User: How does this starting minibinder sit on its target, a tail assembly chaperone?

Target: MREFTTSAKVAQQAGDGNKLPDVKFKLDKVEMTCRAPKDAQLAYLVAAASTSRTQEDQVAAVLDFFEQTLDPMSLRVFRKRLLDTDDEFDFSDAMGIFTHVVEEWSARPTGSGSDS

Starting binder: MSEQERILLTNAIKLVRAQAKLHGLSPEIFAEVERGLQEARRIVDEAADEPDATEAIERVKRILLRALEIIRSN

Co-folded model of the target and the binder:
């Protein structure tokens, strides 16, 4: 039996390790939190994006990203809405949220939102 | 290329750039990464109207994965 010990087991808060800050947003007045992705999660997104041939594959890549980055409460709300047949929340909304979160990360390192 | 595919790739490029900015790369290394990201964006923009963008998407993947490797190594 092999034993592995990871440095990630030591609790470290975001913001001190050259990591993007958490992004908070609202989904119909529910506050959601998206945590900055690790390098491995970014590599996974890039790989999934490049093998996506169908619209469903592309959405799956975004949903996988959110499964890895949304905090547990936010993920539960996100999934509940996507899986509810009577809810109008759908894939185009998920893509819009993805773009918004990315824009928040893109703007924060420069300290100004006026650039774009 | 589909609109969703273009959005996905564009956002992936932006995420890699944001990560590179926070990683504390030397100006020379950052310039190398940024050049690749600009090329990836050009490829996406040029392929946006192509019904079959398979080769463009593969090239963008290689560029982004290389950028992430550079970031990780530095």
């Amino acid at each position: 039996m092999r034993e592995f010990t990871t440095s990630a087991k030591v609790a470290q808060q975001a913001g001190d390790g050259n990591k993007l800050p958490d992004v908070k947003f609202k989904l119909d007045k529910v506050e959601m939190t998206c945590r900055a992705p690790k390098d491995a999660q970014l590599a996974y997104l890039v790989a999934a994006a490049s093998t996506s041939r169908t619209q469903e594959d592309q959405v799956a890549a975004v949903l996988d990203f959110f499964e890895q980055t949304l905090d547990p409460m936010s993920l539960r709300v996100f999934r509940k809405r996507l899986l509810d047949t009577d809810d109008e929340f759908d894939f185009s909304d998920a893509m819009g949220i993805f773009t918004h979160v990315v824009e928040e990360w893109s703007a924060r390192p420069t300290g100004s939102g006026s650039d774009s | 290329m589909s609109e969703q595919e273009r959005i996905l790739l564009t956002n992936a490029i932006k995420l890699v750039r944001a990560q590179a900015k926070l990683h504390g790369l030397s100006p020379e290394i950052f310039a190398e990464v940024e050049r690749g990201l600009q090329e990836a964006r050009r490829i996406v923009d040029e392929a946006a109207d192509e019904p079959d963008a398979t080769e463009a998407i593969e090239r963008v993947k290689r560029i982004l994965l290389r950028a992430l490797e550079i970031i990780r190594s530095n």

Expert: All structures and binding outcomes here are computed, not measured. The binder's first helix lays L8, N11 and L15 along a largely nonpolar target surface including L42, A49, F98 and V102, while its Q19 hydrogen-bonds to target D39. Its third helix rests against target L42, A43, V46 and S50.

User: Does L to M at position 8 leave affinity intact?

Expert: Yes, predicted affinity is about the same. This first-helix methionine keeps leucine's contacts with target A49, Q58 and F98 and also reaches S52, V62 and M95. The wider reach brings no clear benefit, so the starting design remains the running best.

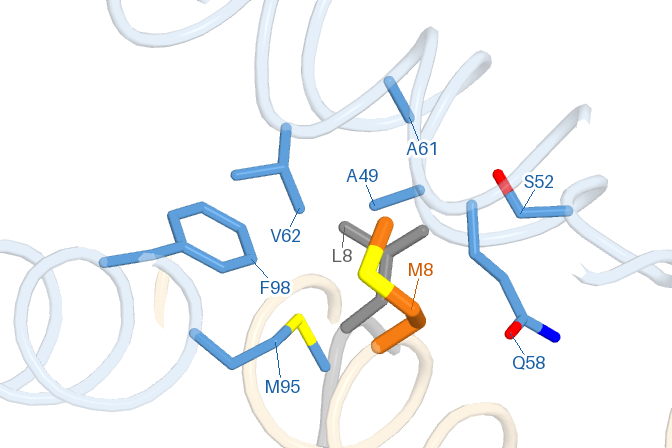
L to M at position 8 near target A49, Q58 and F98, with the old side chain gray, the new one orange and target residues blue. Here and below, any dashes link polar atoms that lie close in one sampled model; the discussion ignores those that don't recur across predictions.

User: Is binding gained or reduced with L to R at position 22 and K to E at 61?

Expert: Gained, by prediction, and both mutations carry forward. Binder position 22 still lies against the target's N18, K19 and L20 loop, and 61 still meets target S50. Charged side chains may suit these spots, but the unchanged contacts do not explain the gain.

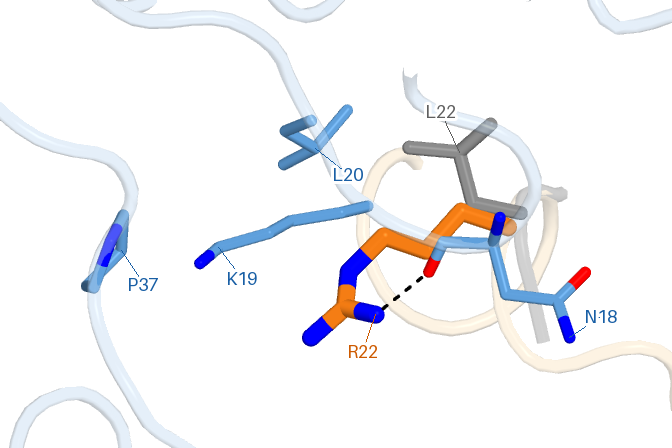
L to R at position 22 beside target N18, K19 and L20.

User: What happens with E to T at position 5 and L to Y at 68?

Expert: Predicted binding deteriorates sharply, so both are dropped. In the running best, binder E5 forms a salt bridge with target R53 and leans on Q58; the shorter threonine only grazes Q58. Tyrosine 68 keeps leucine's contacts with target L42 and A43 and adds a hydrogen bond to the D39 backbone. Either the lost reach at 5 or the added bulk at 68 could be responsible.

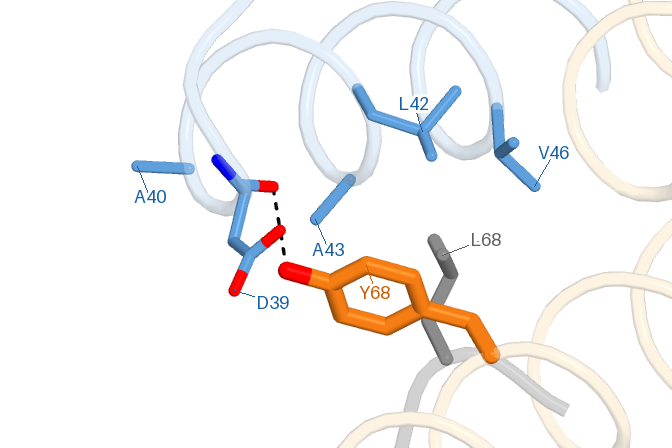
L to Y at position 68 near target D39, L42 and A43.

User: Give a verdict on L to I at position 8, N to V at 11, Q to N at 19 and L to W at 68.

Expert: Much looser in the prediction, with no reliable bound arrangement to inspect. All four positions touch the target in the running best. Valine cannot make binder N11's hydrogen bond to target T99, and asparagine may fall short of target D39, but the cause cannot be singled out. None is kept.

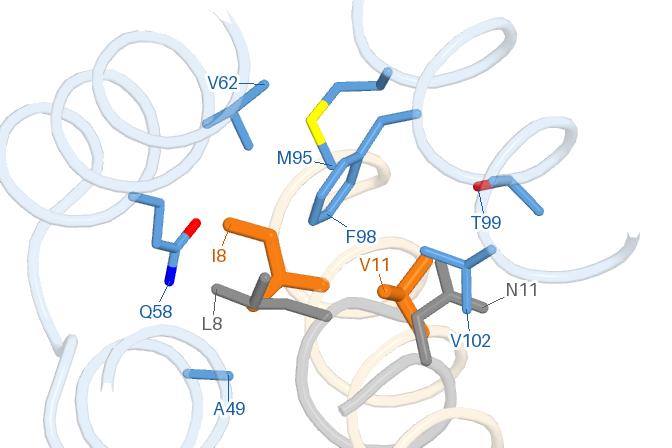
L to I at position 8 and N to V at 11 near target Q58, F98 and T99.

User: Is binding tighter or looser with V to I at position 16, D to A at 52, E to D at 61 and L to F at 65?

Expert: Neither; it is predicted to match the running best, which stays. Binder positions 16 and 52 have little target contact before or after. Aspartate 61 adds a hydrogen bond to target S50, and phenylalanine 65 extends from target A43 and V46 to A47, with no net benefit.

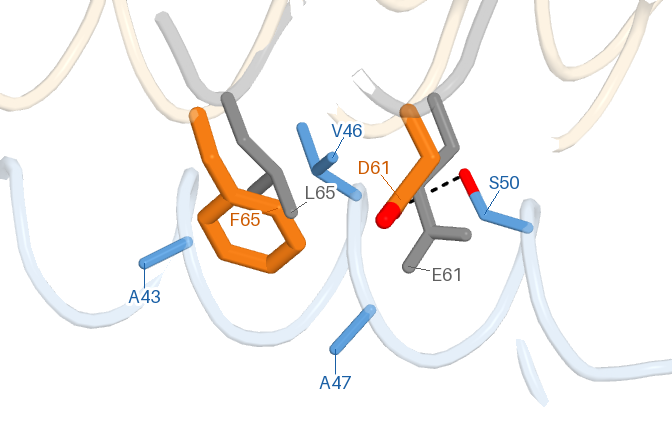
L to F at position 65 and E to D at 61 near target V46, A47 and S50.

User: What does E to Q at position 5 do?

Expert: It strengthens predicted binding and joins the running best. The binder trades its salt bridge with target R53 and its contact with Q58 for hydrogen bonds to the backbone of target A49 and S52. Unlike glutamate, glutamine can donate hydrogen bonds, which plausibly suits this stretch. Losing the salt bridge is therefore unlikely to explain the earlier threonine variant's drop by itself.

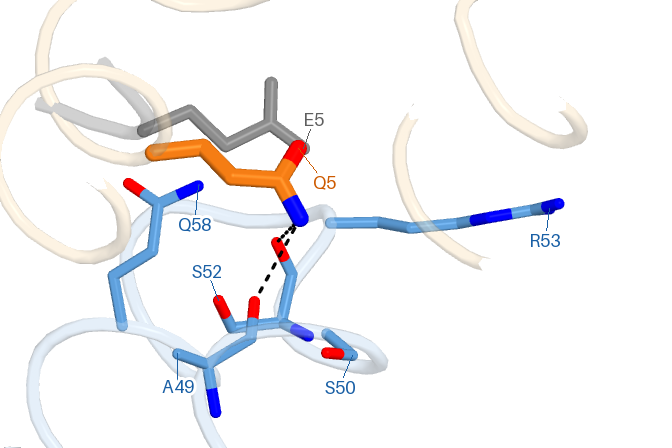
E to Q at position 5 near target A49, S52 and R53.

User: Do L to M at position 8 and N to M at 11 leave affinity intact?

Expert: Predicted affinity actually increases, and both are kept. Methionine 8 again reaches target S52 and V62. Methionine 11 gives up asparagine's hydrogen bond to target T99 but stays against F98 and V102, greasy neighbors that may favor a nonpolar chain. Methionine 8 alone was neutral, which hints at position 11, though the binder has changed since that trial.

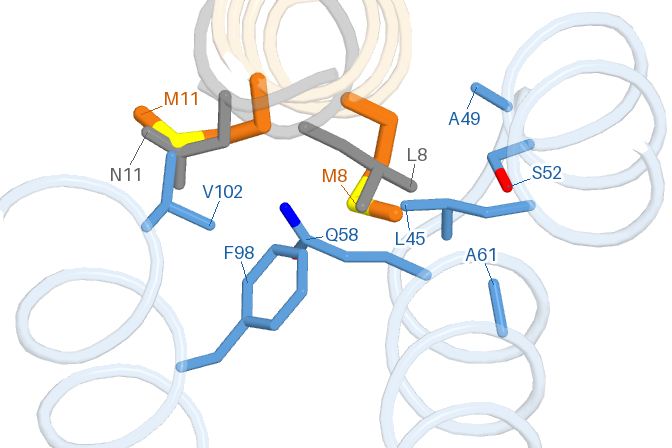
L to M at position 8 and N to M at 11 near target A49, F98 and V102.

User: Is binding gained or reduced with L to F at position 9, M to F at 11, R to G at 22 and L to W at 68?

Expert: Greatly reduced, by prediction, and all are discarded. No dependable complex emerges, so the new contacts are unknown. Large rings might crowd spots where the binder meets target A49, F98 and L42, while glycine removes the side chain facing target K19 and L20 and may loosen the helix.

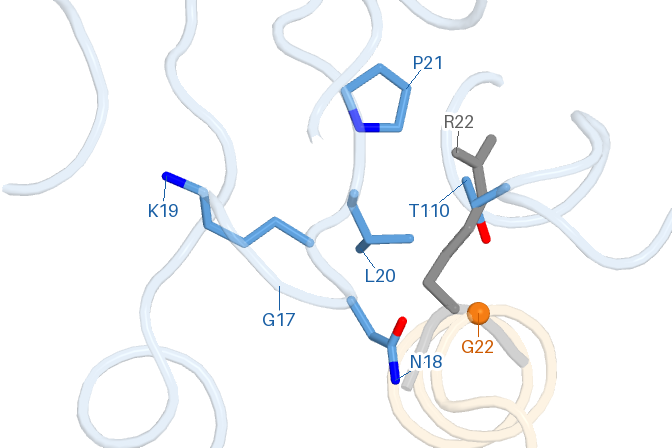
R to G at position 22 beside target K19 and L20.

User: What happens with Q to L at position 4 and L to F at 15?

Expert: Predicted binding falls steeply, with no trustworthy placement, so neither stays. Binder Q4 normally lies against polar target T54, Q55 and Q58, which may suit leucine poorly. Binder L15 nestles among target L42, V102 and W105, where a ring may not fit.

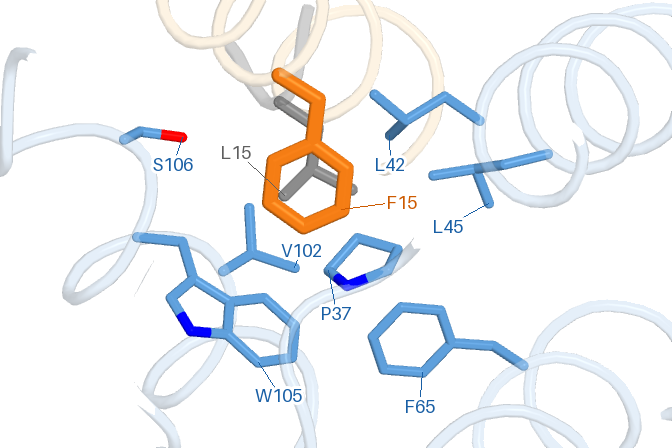
L to F at position 15 among target L42, V102 and W105.

User: Tighter, looser or the same with I to Y at position 7, K to R at 21, F to R at 30 and R to A at 72?

Expert: Tighter, as modelled, and all four carry forward. Binder I7 only brushes target Q58, whereas tyrosine lies against Q58, M95 and F98 and hydrogen-bonds to T99. A ring with a polar tip suits that mixed surface. The other three positions have little or no target contact, so tyrosine is the likeliest contributor, though it is not tested alone.

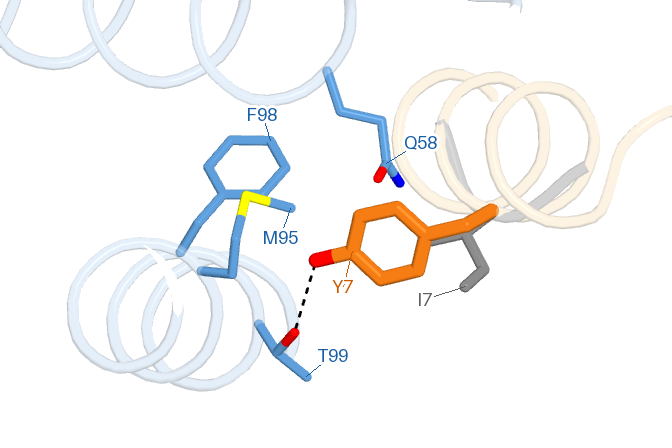
I to Y at position 7 near target Q58, M95, F98 and T99.

User: Does G to K at position 24 make it bind more tightly or more loosely?

Expert: Neither, according to the prediction. This binder loop position goes from no lasting contact to grazing target N18, apparently too little to matter. The running best keeps glycine.

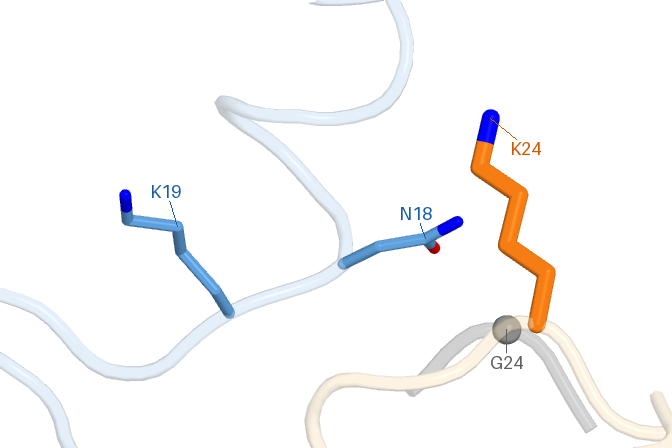
G to K at position 24 near target N18 and K19.

User: What do R to N at position 22, E to K at 61, L to M at 65 and I to V at 71 do?

Expert: Nothing notable; predicted binding holds steady and none is adopted. Binder position 22 loses target P21, 61 loses the hydrogen bond it now makes to target S50, 65 gains target A47, and 71 still skims target D39. Even a charge reversal at 61 is tolerated in this company.

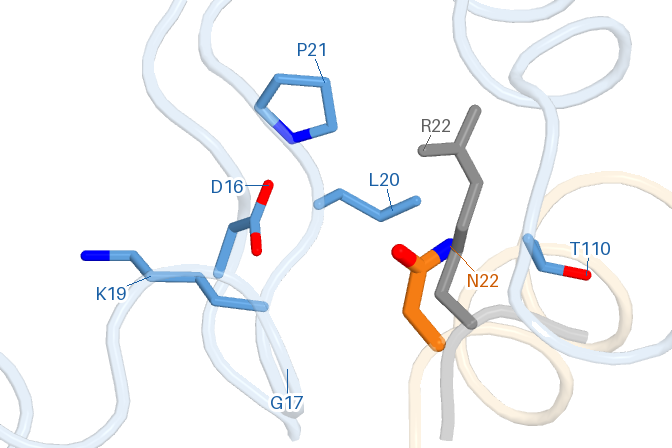
R to N at position 22 beside target K19, L20 and P21.

User: Do Q to M at position 19 and E to Q at 61 leave affinity intact?

Expert: No, predicted affinity drops heavily, and both are rejected. Methionine 19 touches target L20 and L42 but cannot make glutamine's hydrogen bond to target D39. Glutamine 61 loses the bond to target S50, but so did lysine without evident harm, making position 19 the stronger suspect.

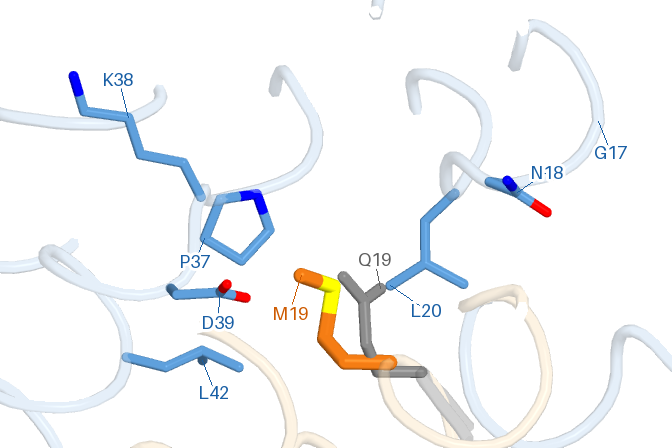
Q to M at position 19 near target L20, D39 and L42.

User: Is binding gained or reduced with R to F at position 22 and R to Q at 41?

Expert: Neither; the prediction is essentially unchanged, as is the running best. Phenylalanine 22 keeps the contacts with target K19, L20 and P21, reaches R108 and forms a backbone hydrogen bond with N18. Binder position 41 stays clear of the target. The target loop seems to accept quite different side chains.

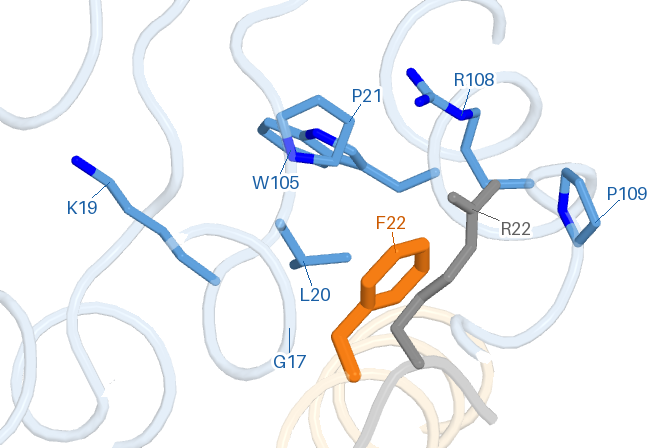
R to F at position 22 near target K19, L20, P21 and R108.

User: What happens with K to P at position 14 and L to R at 15?

Expert: Predicted binding deteriorates severely, leaving no credible bound structure, and neither is kept. Proline removes binder K14's salt bridge with target E103 and probably disrupts the helix. Arginine would put a charge among nonpolar target L42, V102 and W105. Either might suffice.

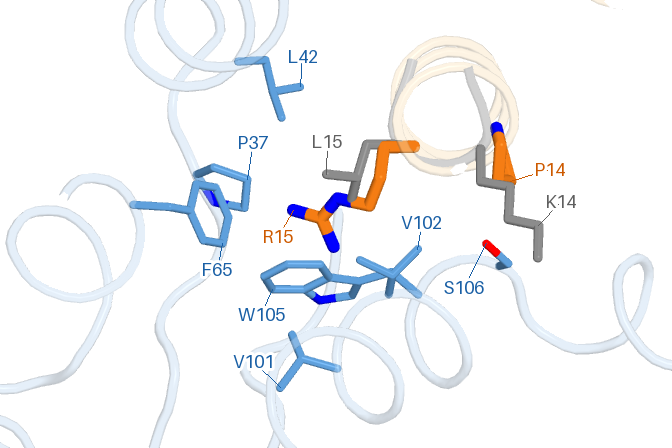
L to R at position 15 and K to P at 14, laid onto the earlier design's pose, near target L42, V102 and W105.

User: Your verdict on L to M at position 9?

Expert: The same, as predicted, so leucine stays. Both binder side chains rest on target A49, and this small contact appears equally well served by either.

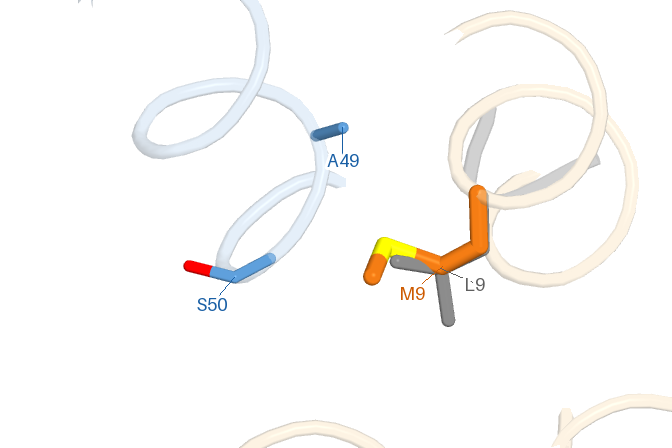
L to M at position 9 beside target A49 and S50.

User: Is binding tighter or looser with K to M at position 14 and R to K at 21?

Expert: It is predicted to be about as tight, and neither is adopted. Methionine 14 keeps target V102 but loses the salt bridge with E103, while binder position 21 loses a faint touch on target S106. That salt bridge looks dispensable.

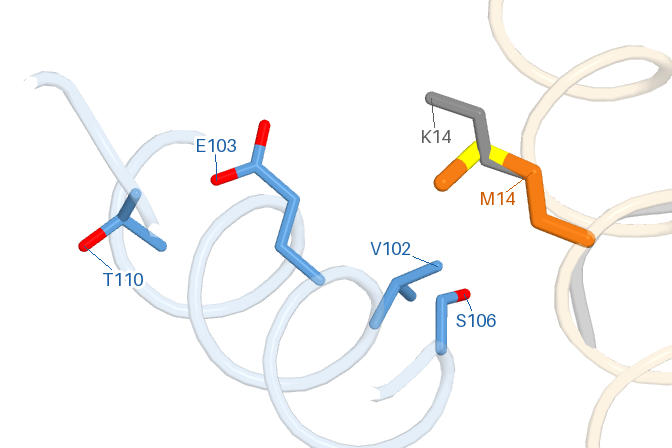
K to M at position 14 near target V102 and E103.

User: Which design is best overall?

Expert: The one from the trial that introduced tyrosine 7. It is predicted to bind far better than the start, with a confidently modelled interface.

Final binder: MSEQQRYMLTMAIKLVRAQARRHGLSPEIRAEVERGLQEARRIVDEAADEPDATEAIERVERILLRALEIIASN

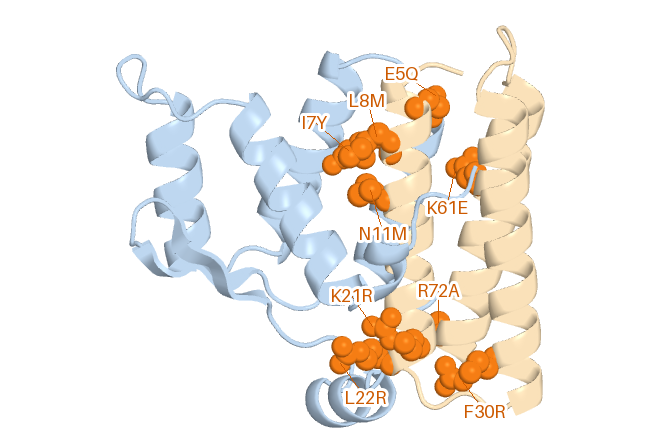
The whole final complex, with the target pale blue, the binder pale orange and side chains that differ from the start as orange spheres.

User: What does this target want from a binder?

Expert: The predictions favor a first helix with nonpolar side chains in the middle: methionine or leucine at 8 against target A49 and Q58, methionine at 11 against F98 and V102, and leucine at 15 among L42, V102 and W105. Around these, they favor glutamine at 5 for the target backbone near A49, tyrosine at 7 for M95, F98 and T99, and glutamine at 19 for D39. The third helix supplies leucines at 64, 65 and 68 against target L42, A43 and V46.

Binder positions 9, 14, 22, 61 and 65 tolerate some variety, and extra contacts alone often bring no predicted gain. The predictions argue against large rings at 68, a ring or charge at 15, proline at 14 and replacing glutamine 19, although each of those warnings comes from mutations made in combination.